The surface our antibody covers is built around a strand of the target, with a loop leading into it, more strands beside it and a charged helix nearby. The target is a CBS domain-containing protein from Streptosporangiales.

Here is its sequence: MRISNVYRPMIFGCQADERLPQVARRMTERNVGALAVLEGEQVTGVITERDLAEAMATCRDPVTVTAAAFASTELRTARLDEDTRDVARRMLEAGVRHMPVDEDGRLVGMVSMRDLLAVETWAS

And here is the starting antibody Fv: VH: QVQLVQSGAEVKKPGSSVKVSCKASGYTFLSHLMNWVRQAPGQGLEYLGIIYTSNGQTNYNEKFKGRVTITADKSTSTAYMELSSLRSEDTAVYYCARDRSIVIVDGDGFSVWGQGTMVTVSS VL: DVVMTQSPLSLPVTLGQPASISCRSSQSLVDDYNMPYLYWFQQRPGQSPRRLIYQVSNRASGVPDRFSGSGSGTDFTLKISRVEAEDVGVYYCMQSRYYPVTFGQGTKLEIK

Computed backbone of the complex, before any changes:
Amino acid sequence: MRISNVYRPMIFGCQADERLPQVARRMTERNVGALAVLEGEQVTGVITERDLAEAMATCRDPVTVTAAAFASTELRTARLDEDTRDVARRMLEAGVRHMPVDEDGRLVGMVSMRDLLAVETWAS
Amino acid sequence: QVQLVQSGAEVKKPGSSVKVSCKASGYTFLSHLMNWVRQAPGQGLEYLGIIYTSNGQTNYNEKFKGRVTITADKSTSTAYMELSSLRSEDTAVYYCARDRSIVIVDGDGFSVWGQGTMVTVSS
Amino acid sequence: DVVMTQSPLSLPVTLGQPASISCRSSQSLVDDYNMPYLYWFQQRPGQSPRRLIYQVSNRASGVPDRFSGSGSGTDFTLKISRVEAEDVGVYYCMQSRYYPVTFGQGTKLEIK
């Protein structure tokens, strides 16, 4: 099955200058493990729960650190035409439950592992 | 500043079609979805459908299934709504309304509305 | 379709007094991401609708702080702490969790 059949056309995000405590609040409020990082309207990176944990372990004062300082700028994304099994494998290997979906260099949505597993386990 | 500017008023005969345009400016057209809503004289708001401008997918209110077509032209940043087989009951003001961004920071759907396009269907 | 039910449908109010509008949805408007898809709009006579409140309780930019929204799940309220003459118009709640997007019937606010 293709990602275009199962993805959500939405991604949660934060601004690049937001401090990590607010970033963490956004993640917990939305029950997500990752946020897109924006400069203006442009997505410049992704920040994850793992990044937050790393900041707590390595920064002297993590409450002053911005999303931009810890965001990954190398985006791992799924394409709309990718096979759902291939994406699920990549997500398992990366240890993520959500993956942004890309079309021609633009983020167009998100897919979750729950959505991918529902496709693979349902009797239809 | 974000603006949605719609085409002018139209008078149509029953059985014909109307196509309303909605030109967007002041934001990245492909980063937001676009809704269409109508309002008959003296009545409430009624949803027609949505287009995902990035990929052209649509979702129509089943009430209008088969009569409504929503499209987008990314080169002109313009959305279109076409309603076919017009009846007198289709007399209404038709609005485009910008929906949320694909990337949601604070969630802000239906933030900007067009000025409305009066479509009159007279028998 | 999700049914949105507003009460009252007509709301005459004395200037300077509070006003309250109720909206009930036939289904929960909170998704798996804890995002609540409930919105309030104001439509002044002869104008396009204007967004007042998004996600239950957040005021849109430029909306006076006398407007507030509250509620959870299926029951929602818009309050105006002190009604002004410019508040005359029709108020709609809307849900966008489920397609088709649906609106309440509208509440016409008038000055007595």
């Amino acid at each position: 099955m293709r990602i275009s059949n199962v993805y959500r056309p939405m991604i949660f995000g934060c601004q690049a200058d937001e401090r990590l405590p607010q970033v963490a609040r956004r993640m917990t409020e939305r029950n997500v493990g990752a946020l897109a990082v924006l400069e203006g309207e442009q997505v410049t990176g992704v920040i994850t729960e793992r990044d937050l944990a790393e900041a707590m372990a390595t920064c002297r004062d993590p409450v002053t650190v911005t999303a931009a300082a810890f965001a990954s700028t190398e985006l791992r994304t799924a394409r709309l035409d990718e096979d759902t099994r291939d994406v699920a494998r990549r997500m398992l290997e990366a240890g993520v439950r959500h993956m942004p979906v890309d079309e021609d260099g633009r983020l167009v949505g998100m897919v979750s592992m729950r959505d991918l597993l529902a496709v693979e386990t349902w009797a239809s | 500043q974000v603006q949605l500017v719609q085409s002018g008023a139209e008078v149509k005969k029953p059985g014909s079609s109307v196509k309303v345009s909605c030109k967007a400016s002041g934001y990245t057209f492909l980063s937001h979805l676009m809704n269409w809503v109508r309002q008959a004289p003296g009545q409430g708001l009624e949803y027609l459908g949505i287009i995902y401008t990035s990929n052209g997918q649509t979702n129509y209110n089943e009430k209008f299934k088969g009569r409504v077509t929503i499209t987008a032209d990314k080169s002109t940043s313009t959305a279109y709504m076409e309603l076919s087989s017009l009846r007198s009951e289709d007399t209404a003001v038709y609005y485009c309304a910008r929906d949320r961004s694909i990337v949601i920071v604070d969630g802000d759907g239906f933030s900007v509305w067009g000025q409305g396009t009066m479509v009159t269907v007279s028998s | 379709d999700v049914v949105m039910t507003q009460s009252p449908l007509s709301l005459p109010v004395t200037l300077g007094q509070p006003a309250s509008i109720s909206c009930r949805s036939s289904q929960s408007l909170v998704d798996d991401y804890n995002m609540p898809y409930l919105y309030w709009f104001q439509q002044r006579p002869g104008q396009s609708p204007r967004r007042l409140i998004y996600q239950v309780s957040n005021r849109a930019s430029g909306v006076p702080d006398r407007f507030s929204g509250s509620g959870s799940g299926t029951d929602f309220t818009l309050k105006i702490s002190r009604v002004e003459a410019e508040d005359v118009g029709v108020y709609y709640c809307m849900q966008s969790r489920y397609y088709p997007v649906t609106f309440g019937q509208g509440t016409k606010l008038e000055i007595k």

Residues are numbered sequentially along each chain, not by an antibody convention. Every structure and binding outcome we discuss is a computed prediction, and nothing has been measured at the bench.

Heavy-chain CDR3 runs along the target strand from Ile11 to Cys14. Light-chain CDR1 sits by target Phe12 and Arg30, while heavy-chain CDR1 and CDR2 reach target Glu41, Arg106, Tyr7 and Pro9. Each mutant is made from the best design so far, which we call the parent, and compared with it.

## Mutant 1: light-chain Y33W

Light-chain Tyr33 rests against target Arg8, Phe12 and Val32, and Y33W enlarges its ring. After this substitution, the antibody is predicted to bind more loosely, so the parent stays. There is no reliable placement of the mutant to inspect, but tryptophan may fit this spot less well.

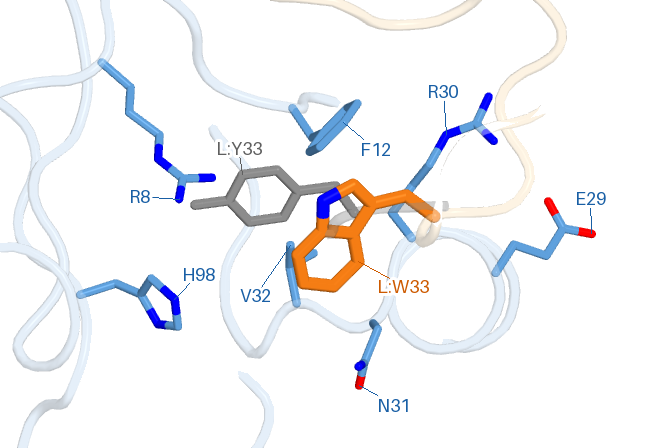
Light-chain Y33W, with the old side chain in gray, the new one in orange, and target residues including Arg8, Phe12 and Val32 in blue. Throughout, dashed lines are the polar contacts of just the one model drawn; the discussion ignores those that don't recur across predictions.

## Mutant 2: light-chain N34T

Next door, light-chain Asn34 hydrogen-bonds to the backbone of target Glu29, and its own backbone bonds to target Arg30. The predicted outcome of N34T is a large loss of binding. The new contacts are uncertain, but short, branched threonine may be unable to reproduce asparagine's geometry.

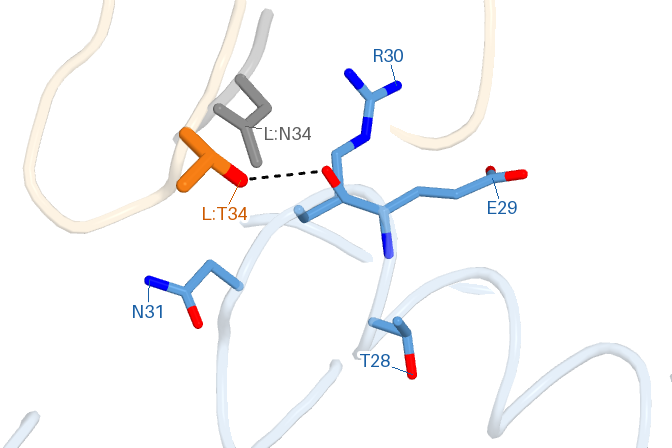
Light-chain N34T near target Glu29, Arg30 and Asn31.

## Mutant 3: heavy-chain T28H

Over in heavy-chain CDR1, Thr28 hydrogen-bonds to target Glu41. The T28H mutant is one to drop, as it is expected to bind worse. Histidine only grazes the glutamate, so the lost hydrogen bond is the likely cost.

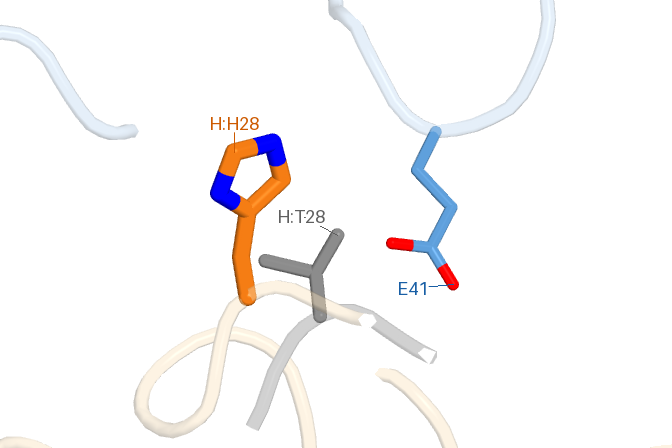
Heavy-chain T28H beside target Glu41.

## Mutant 4: heavy-chain V105Q and light-chain N34L

Now take a pair. V105Q replaces a heavy-chain valine that lies against target Gly13 and Cys14 and bonds through its backbone to target Arg26. N34L replaces the light-chain asparagine that holds target Glu29 and Arg30. This mutant is predicted to bind far less avidly than the parent. No trustworthy complex emerges, and we cannot divide the blame between the substitutions.

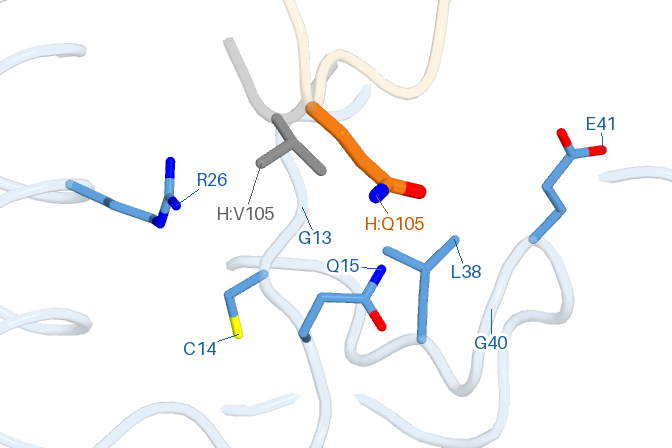
Heavy-chain V105Q near target Gly13, Cys14 and Arg26.

## Mutant 5: light-chain Y33R

Back at light-chain Tyr33, Y33R puts a flexible, positive side chain where the ring meets target Arg8, Phe12 and Val32. Against the parent, it loses on predicted binding. Its placement is unresolved. Repulsion from target Arg8 could contribute, but neutral tryptophan also loses, which suggests that tyrosine's shape matters.

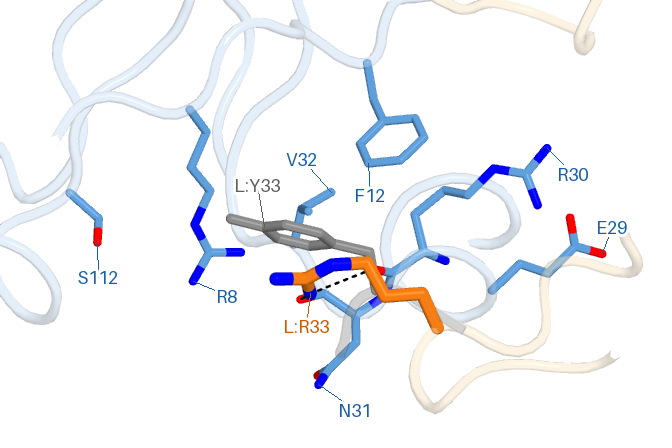
Light-chain Y33R among target Arg8, Phe12 and Val32.

## Mutant 6: light-chain D32E

Light-chain Asp32, in the same loop, just brushes target Asn31. D32E keeps the charge and adds one carbon. After this substitution, the antibody is predicted to bind tighter, and we have a new parent. Glutamate forms a salt bridge with target Arg8. The longer reach probably makes that possible, and it appears to outweigh coming close to the negative charge of target Asp115.

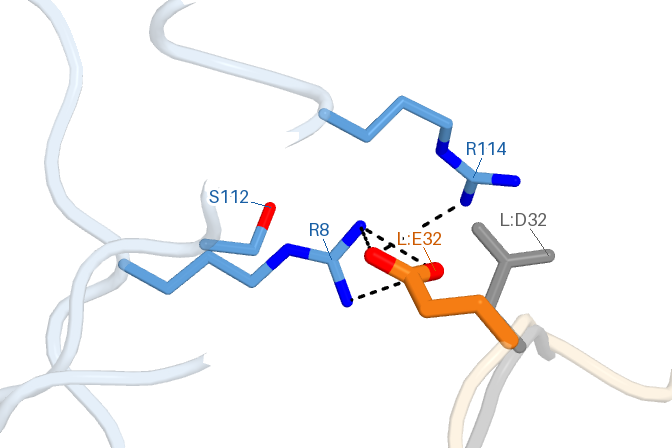
Light-chain D32E with target Arg8, Ser112 and Arg114.

## Mutant 7: heavy-chain I102E and I104L

In heavy-chain CDR3, Ile102 pairs backbone to backbone with target Ile11 and touches target Val108. Heavy-chain Ile104 pairs with target Ile11 and Gly13 and leans on target Met10 and Phe12. The computed outcome of I102E with I104L is a large loss of binding, with no dependable picture of the complex. A charge may be unwelcome among these nonpolar residues, and both substitutions remove the beta-branching that favors strands, but neither is tested alone.

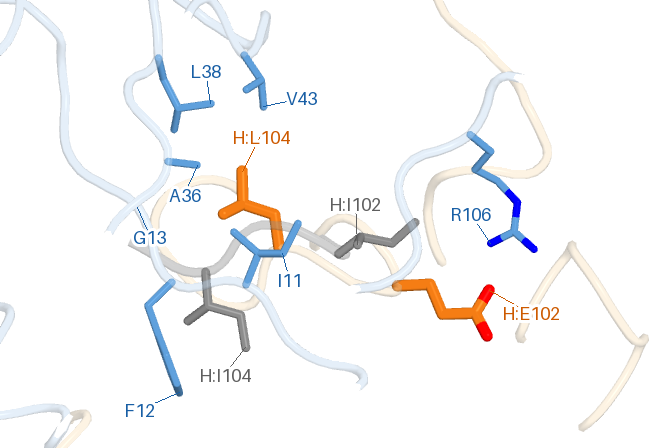
Heavy-chain I102E and I104L along target Ile11, Phe12 and Gly13.

## Mutant 8: heavy-chain R100T

Earlier in that loop, heavy-chain Arg100 hydrogen-bonds to the backbone of target Pro9 and lies against target Met10. We set R100T aside, because it is predicted to bind worse. Threonine keeps no lasting contact with the target, presumably because it cannot carry a hydrogen-bond donor that far.

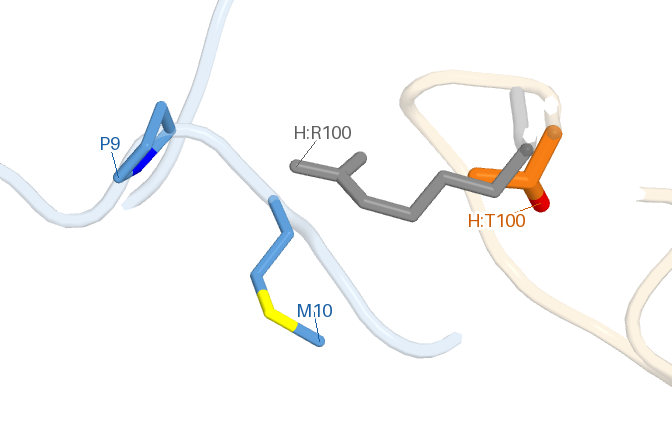
Heavy-chain R100T with target Pro9 and Met10.

## Mutant 9: heavy-chain D106W

Heavy-chain Asp106, also in CDR3, makes a salt bridge with Arg26 on the target helix. The D106W mutant is expected to bind much less avidly than the parent. We cannot say where the tryptophan settles, but it has no charge to pair with arginine, and its bulk may add to the cost.

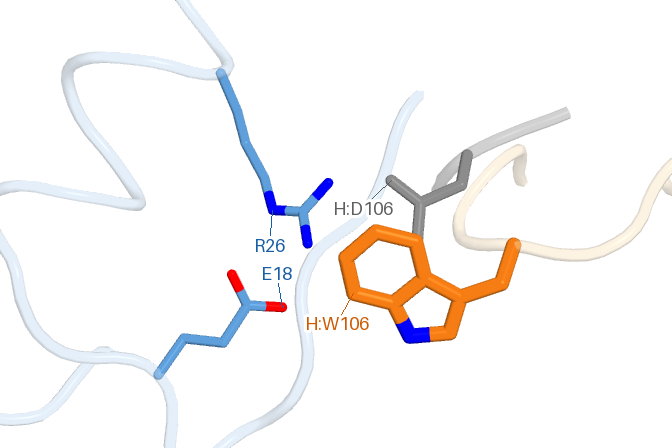
Heavy-chain D106W near target Glu18 and Arg26.

## Mutant 10: light-chain Y33W

We meet Y33W again, now in the parent carrying light-chain Glu32. Here light-chain Tyr33 touches target His98 and Met110 as well as Arg8, Phe12 and Val32. Against this parent, Y33W loses heavily on predicted binding.

This time we can see the contacts. Tryptophan keeps target Arg8 and Phe12 and picks up Met10, but gives up Val32, His98 and Met110. Elsewhere, light-chain Gln55 gains a hydrogen bond to target Arg30. The larger ring seems to sit differently, and the new contacts apparently do not make up for tyrosine's fit.

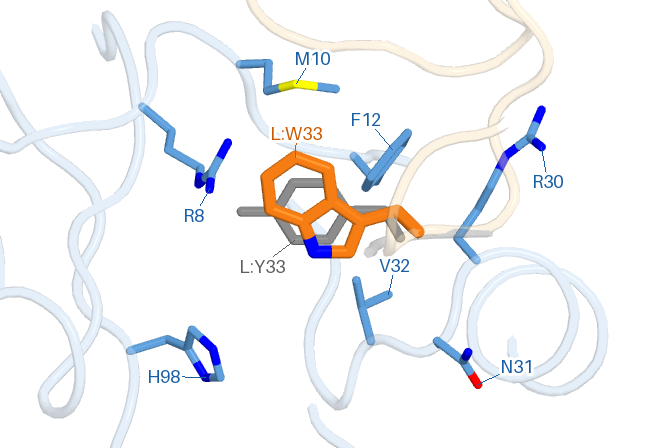
Light-chain Y33W among target Arg8, Met10, Phe12, Val32 and His98.

## Mutant 11: heavy-chain V103N

In the middle of CDR3, heavy-chain Val103 nestles against target Ile11 and Leu38. After V103N, the antibody is predicted to bind far more loosely. Its bound position is uncertain, but a polar amide would plausibly give up water here and get little back from these hydrophobic side chains.

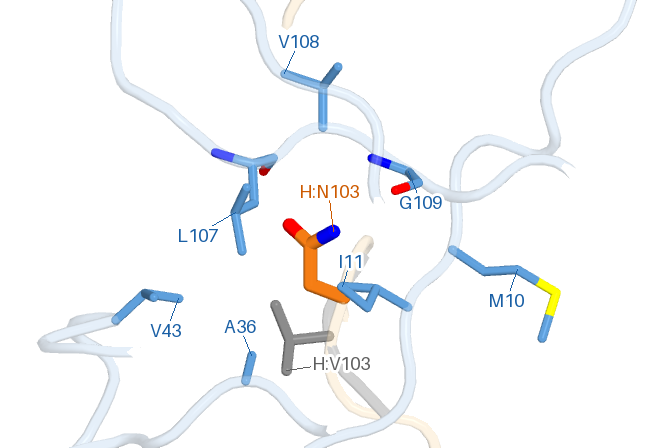
Heavy-chain V103N, laid onto the parent's pose, near target Ile11, Ala36 and Val43.

## Mutant 12: heavy-chain V105N

The same exchange now comes to heavy-chain Val105, which covers target Gly13 and Cys14 and makes a backbone hydrogen bond to target Arg26. The modelled outcome of V105N is a large loss of binding. The new contacts cannot be read reliably. A small, nonpolar, strand-favoring residue probably suits this position, which also agrees with the paired mutant that carries glutamine here.

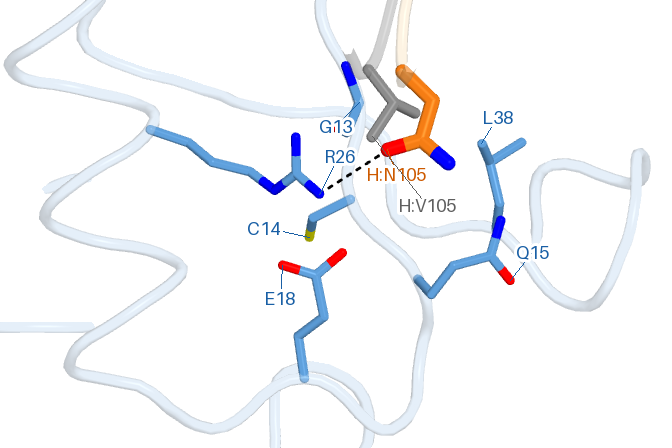
Heavy-chain V105N beside target Gly13, Cys14 and Arg26.

## Mutant 13: heavy-chain S54F

Turn to heavy-chain CDR2, where Ser54 makes only glancing contact with target Arg106. The S54F mutant is a keeper: it is predicted to bind better and becomes the parent. Phenylalanine settles against target Tyr7 and Val108, likely covering hydrophobic surface that serine is too small to reach.

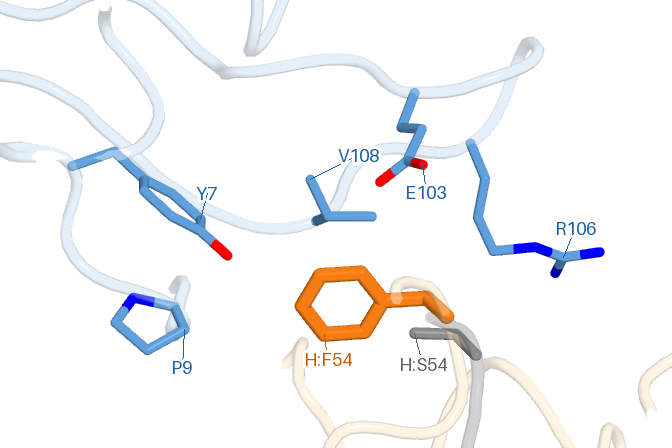
Heavy-chain S54F with target Tyr7, Pro9, Arg106 and Val108.

## Mutant 14: heavy-chain S31N and light-chain P36K

Here each chain's CDR1 changes. Heavy-chain Ser31 skims target Arg106, while light-chain Pro36 has no consistent partner on the target. With S31N and P36K, the mutant is expected to bind more avidly than the parent, and both substitutions carry forward.

Heavy-chain Asn31 hydrogen-bonds to target Glu41 and Arg106, whereas light-chain Lys36 finds no stable contact. Other residues shift too. Heavy-chain Leu33 now meets target Pro9, heavy-chain Tyr52 touches target Tyr7, and heavy-chain Gln57 hydrogen-bonds to that same target residue. Light-chain Tyr33 loses a hydrogen bond to target Arg8. The asparagine's bonds offer a plausible explanation, but without separate mutants we can credit only the pair.

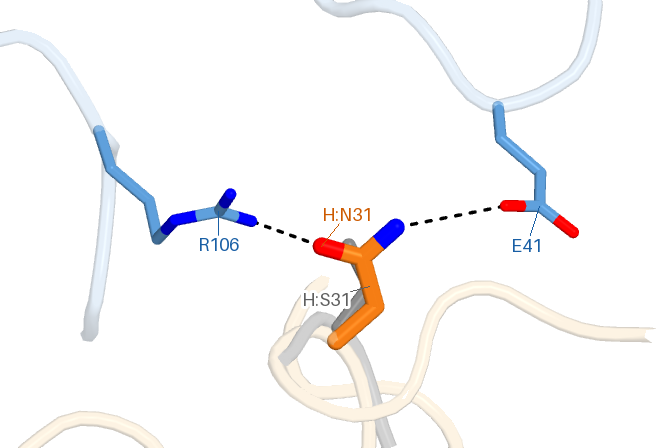
Heavy-chain S31N with target Glu41 and Arg106.

## Mutant 15: heavy-chain R100W

Heavy-chain Arg100 still bonds to the backbone of target Pro9 and rests on target Met10. Against the parent, R100W loses on predicted binding, so we leave it behind. Tryptophan holds no persistent contact, and heavy-chain Asn31 loses its hydrogen bond to target Glu41. Since small threonine and bulky tryptophan both fall short, arginine's flexible reach and hydrogen-bonding tip probably matter more than size.

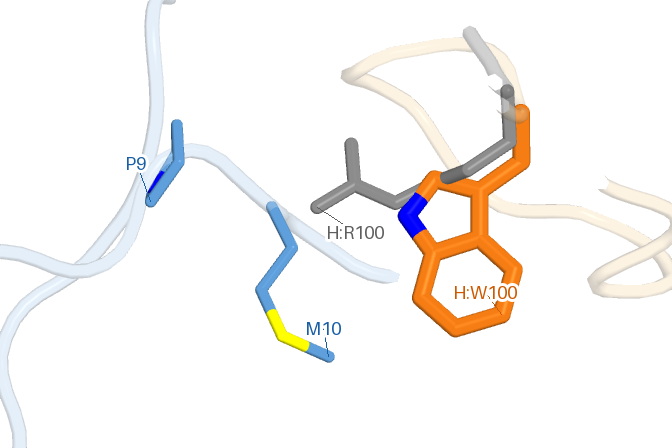
Heavy-chain R100W with target Pro9 and Met10.

## What this target wants

The best design of the series carries heavy-chain S31N and S54F with light-chain D32E and P36K. It is predicted to bind far better than the start, and its interface is modelled with confidence.

Here is its sequence: VH: QVQLVQSGAEVKKPGSSVKVSCKASGYTFLNHLMNWVRQAPGQGLEYLGIIYTFNGQTNYNEKFKGRVTITADKSTSTAYMELSSLRSEDTAVYYCARDRSIVIVDGDGFSVWGQGTMVTVSS VL: DVVMTQSPLSLPVTLGQPASISCRSSQSLVDEYNMKYLYWFQQRPGQSPRRLIYQVSNRASGVPDRFSGSGSGTDFTLKISRVEAEDVGVYYCMQSRYYPVTFGQGTKLEIK

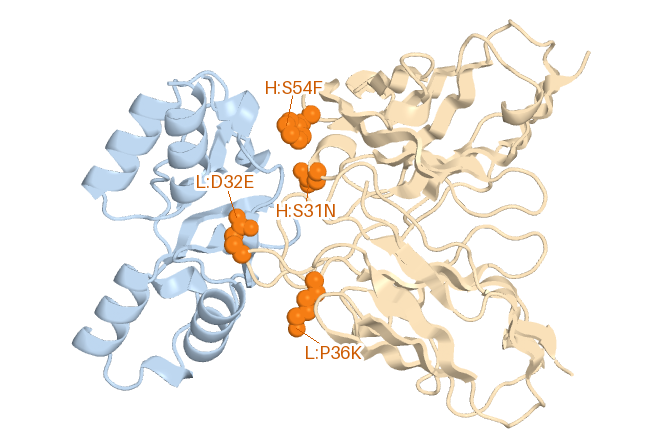
The whole final complex, with the target in pale blue, the antibody in pale orange, and side chains that differ from the start as orange spheres.

So what do the predictions favor? At the center, they favor a heavy-chain CDR3 that pairs its backbone with target Ile11 and Gly13 and presents nonpolar, beta-branched side chains from positions 102 to 105. The evidence is most direct for the valines, since the isoleucines change only together. Flanking that stretch, heavy-chain Arg100 reaches the backbone of target Pro9, and heavy-chain Asp106 answers the charge of target Arg26.

In light-chain CDR1, they favor glutamate at 32, long enough to bridge to target Arg8 and, in the final design, Arg114. Beside it they prefer tyrosine at 33, against target Phe12 and its neighbors, and asparagine at 34, by the target helix.

In heavy-chain CDR1 and CDR2, they favor threonine at 28 for its bond to target Glu41, and a hydrophobic ring at 54 over target Tyr7, Pro9 and Val108. Heavy-chain Asn31 adds hydrogen bonds, though its predicted benefit is seen only together with light-chain Lys36.

The changes to avoid, on these predictions, are putting polar side chains into the hydrophobic stretch of heavy-chain CDR3, removing the charged residues that flank it, and trading a well-fitted tyrosine or a hydrogen-bonding side chain for extra bulk.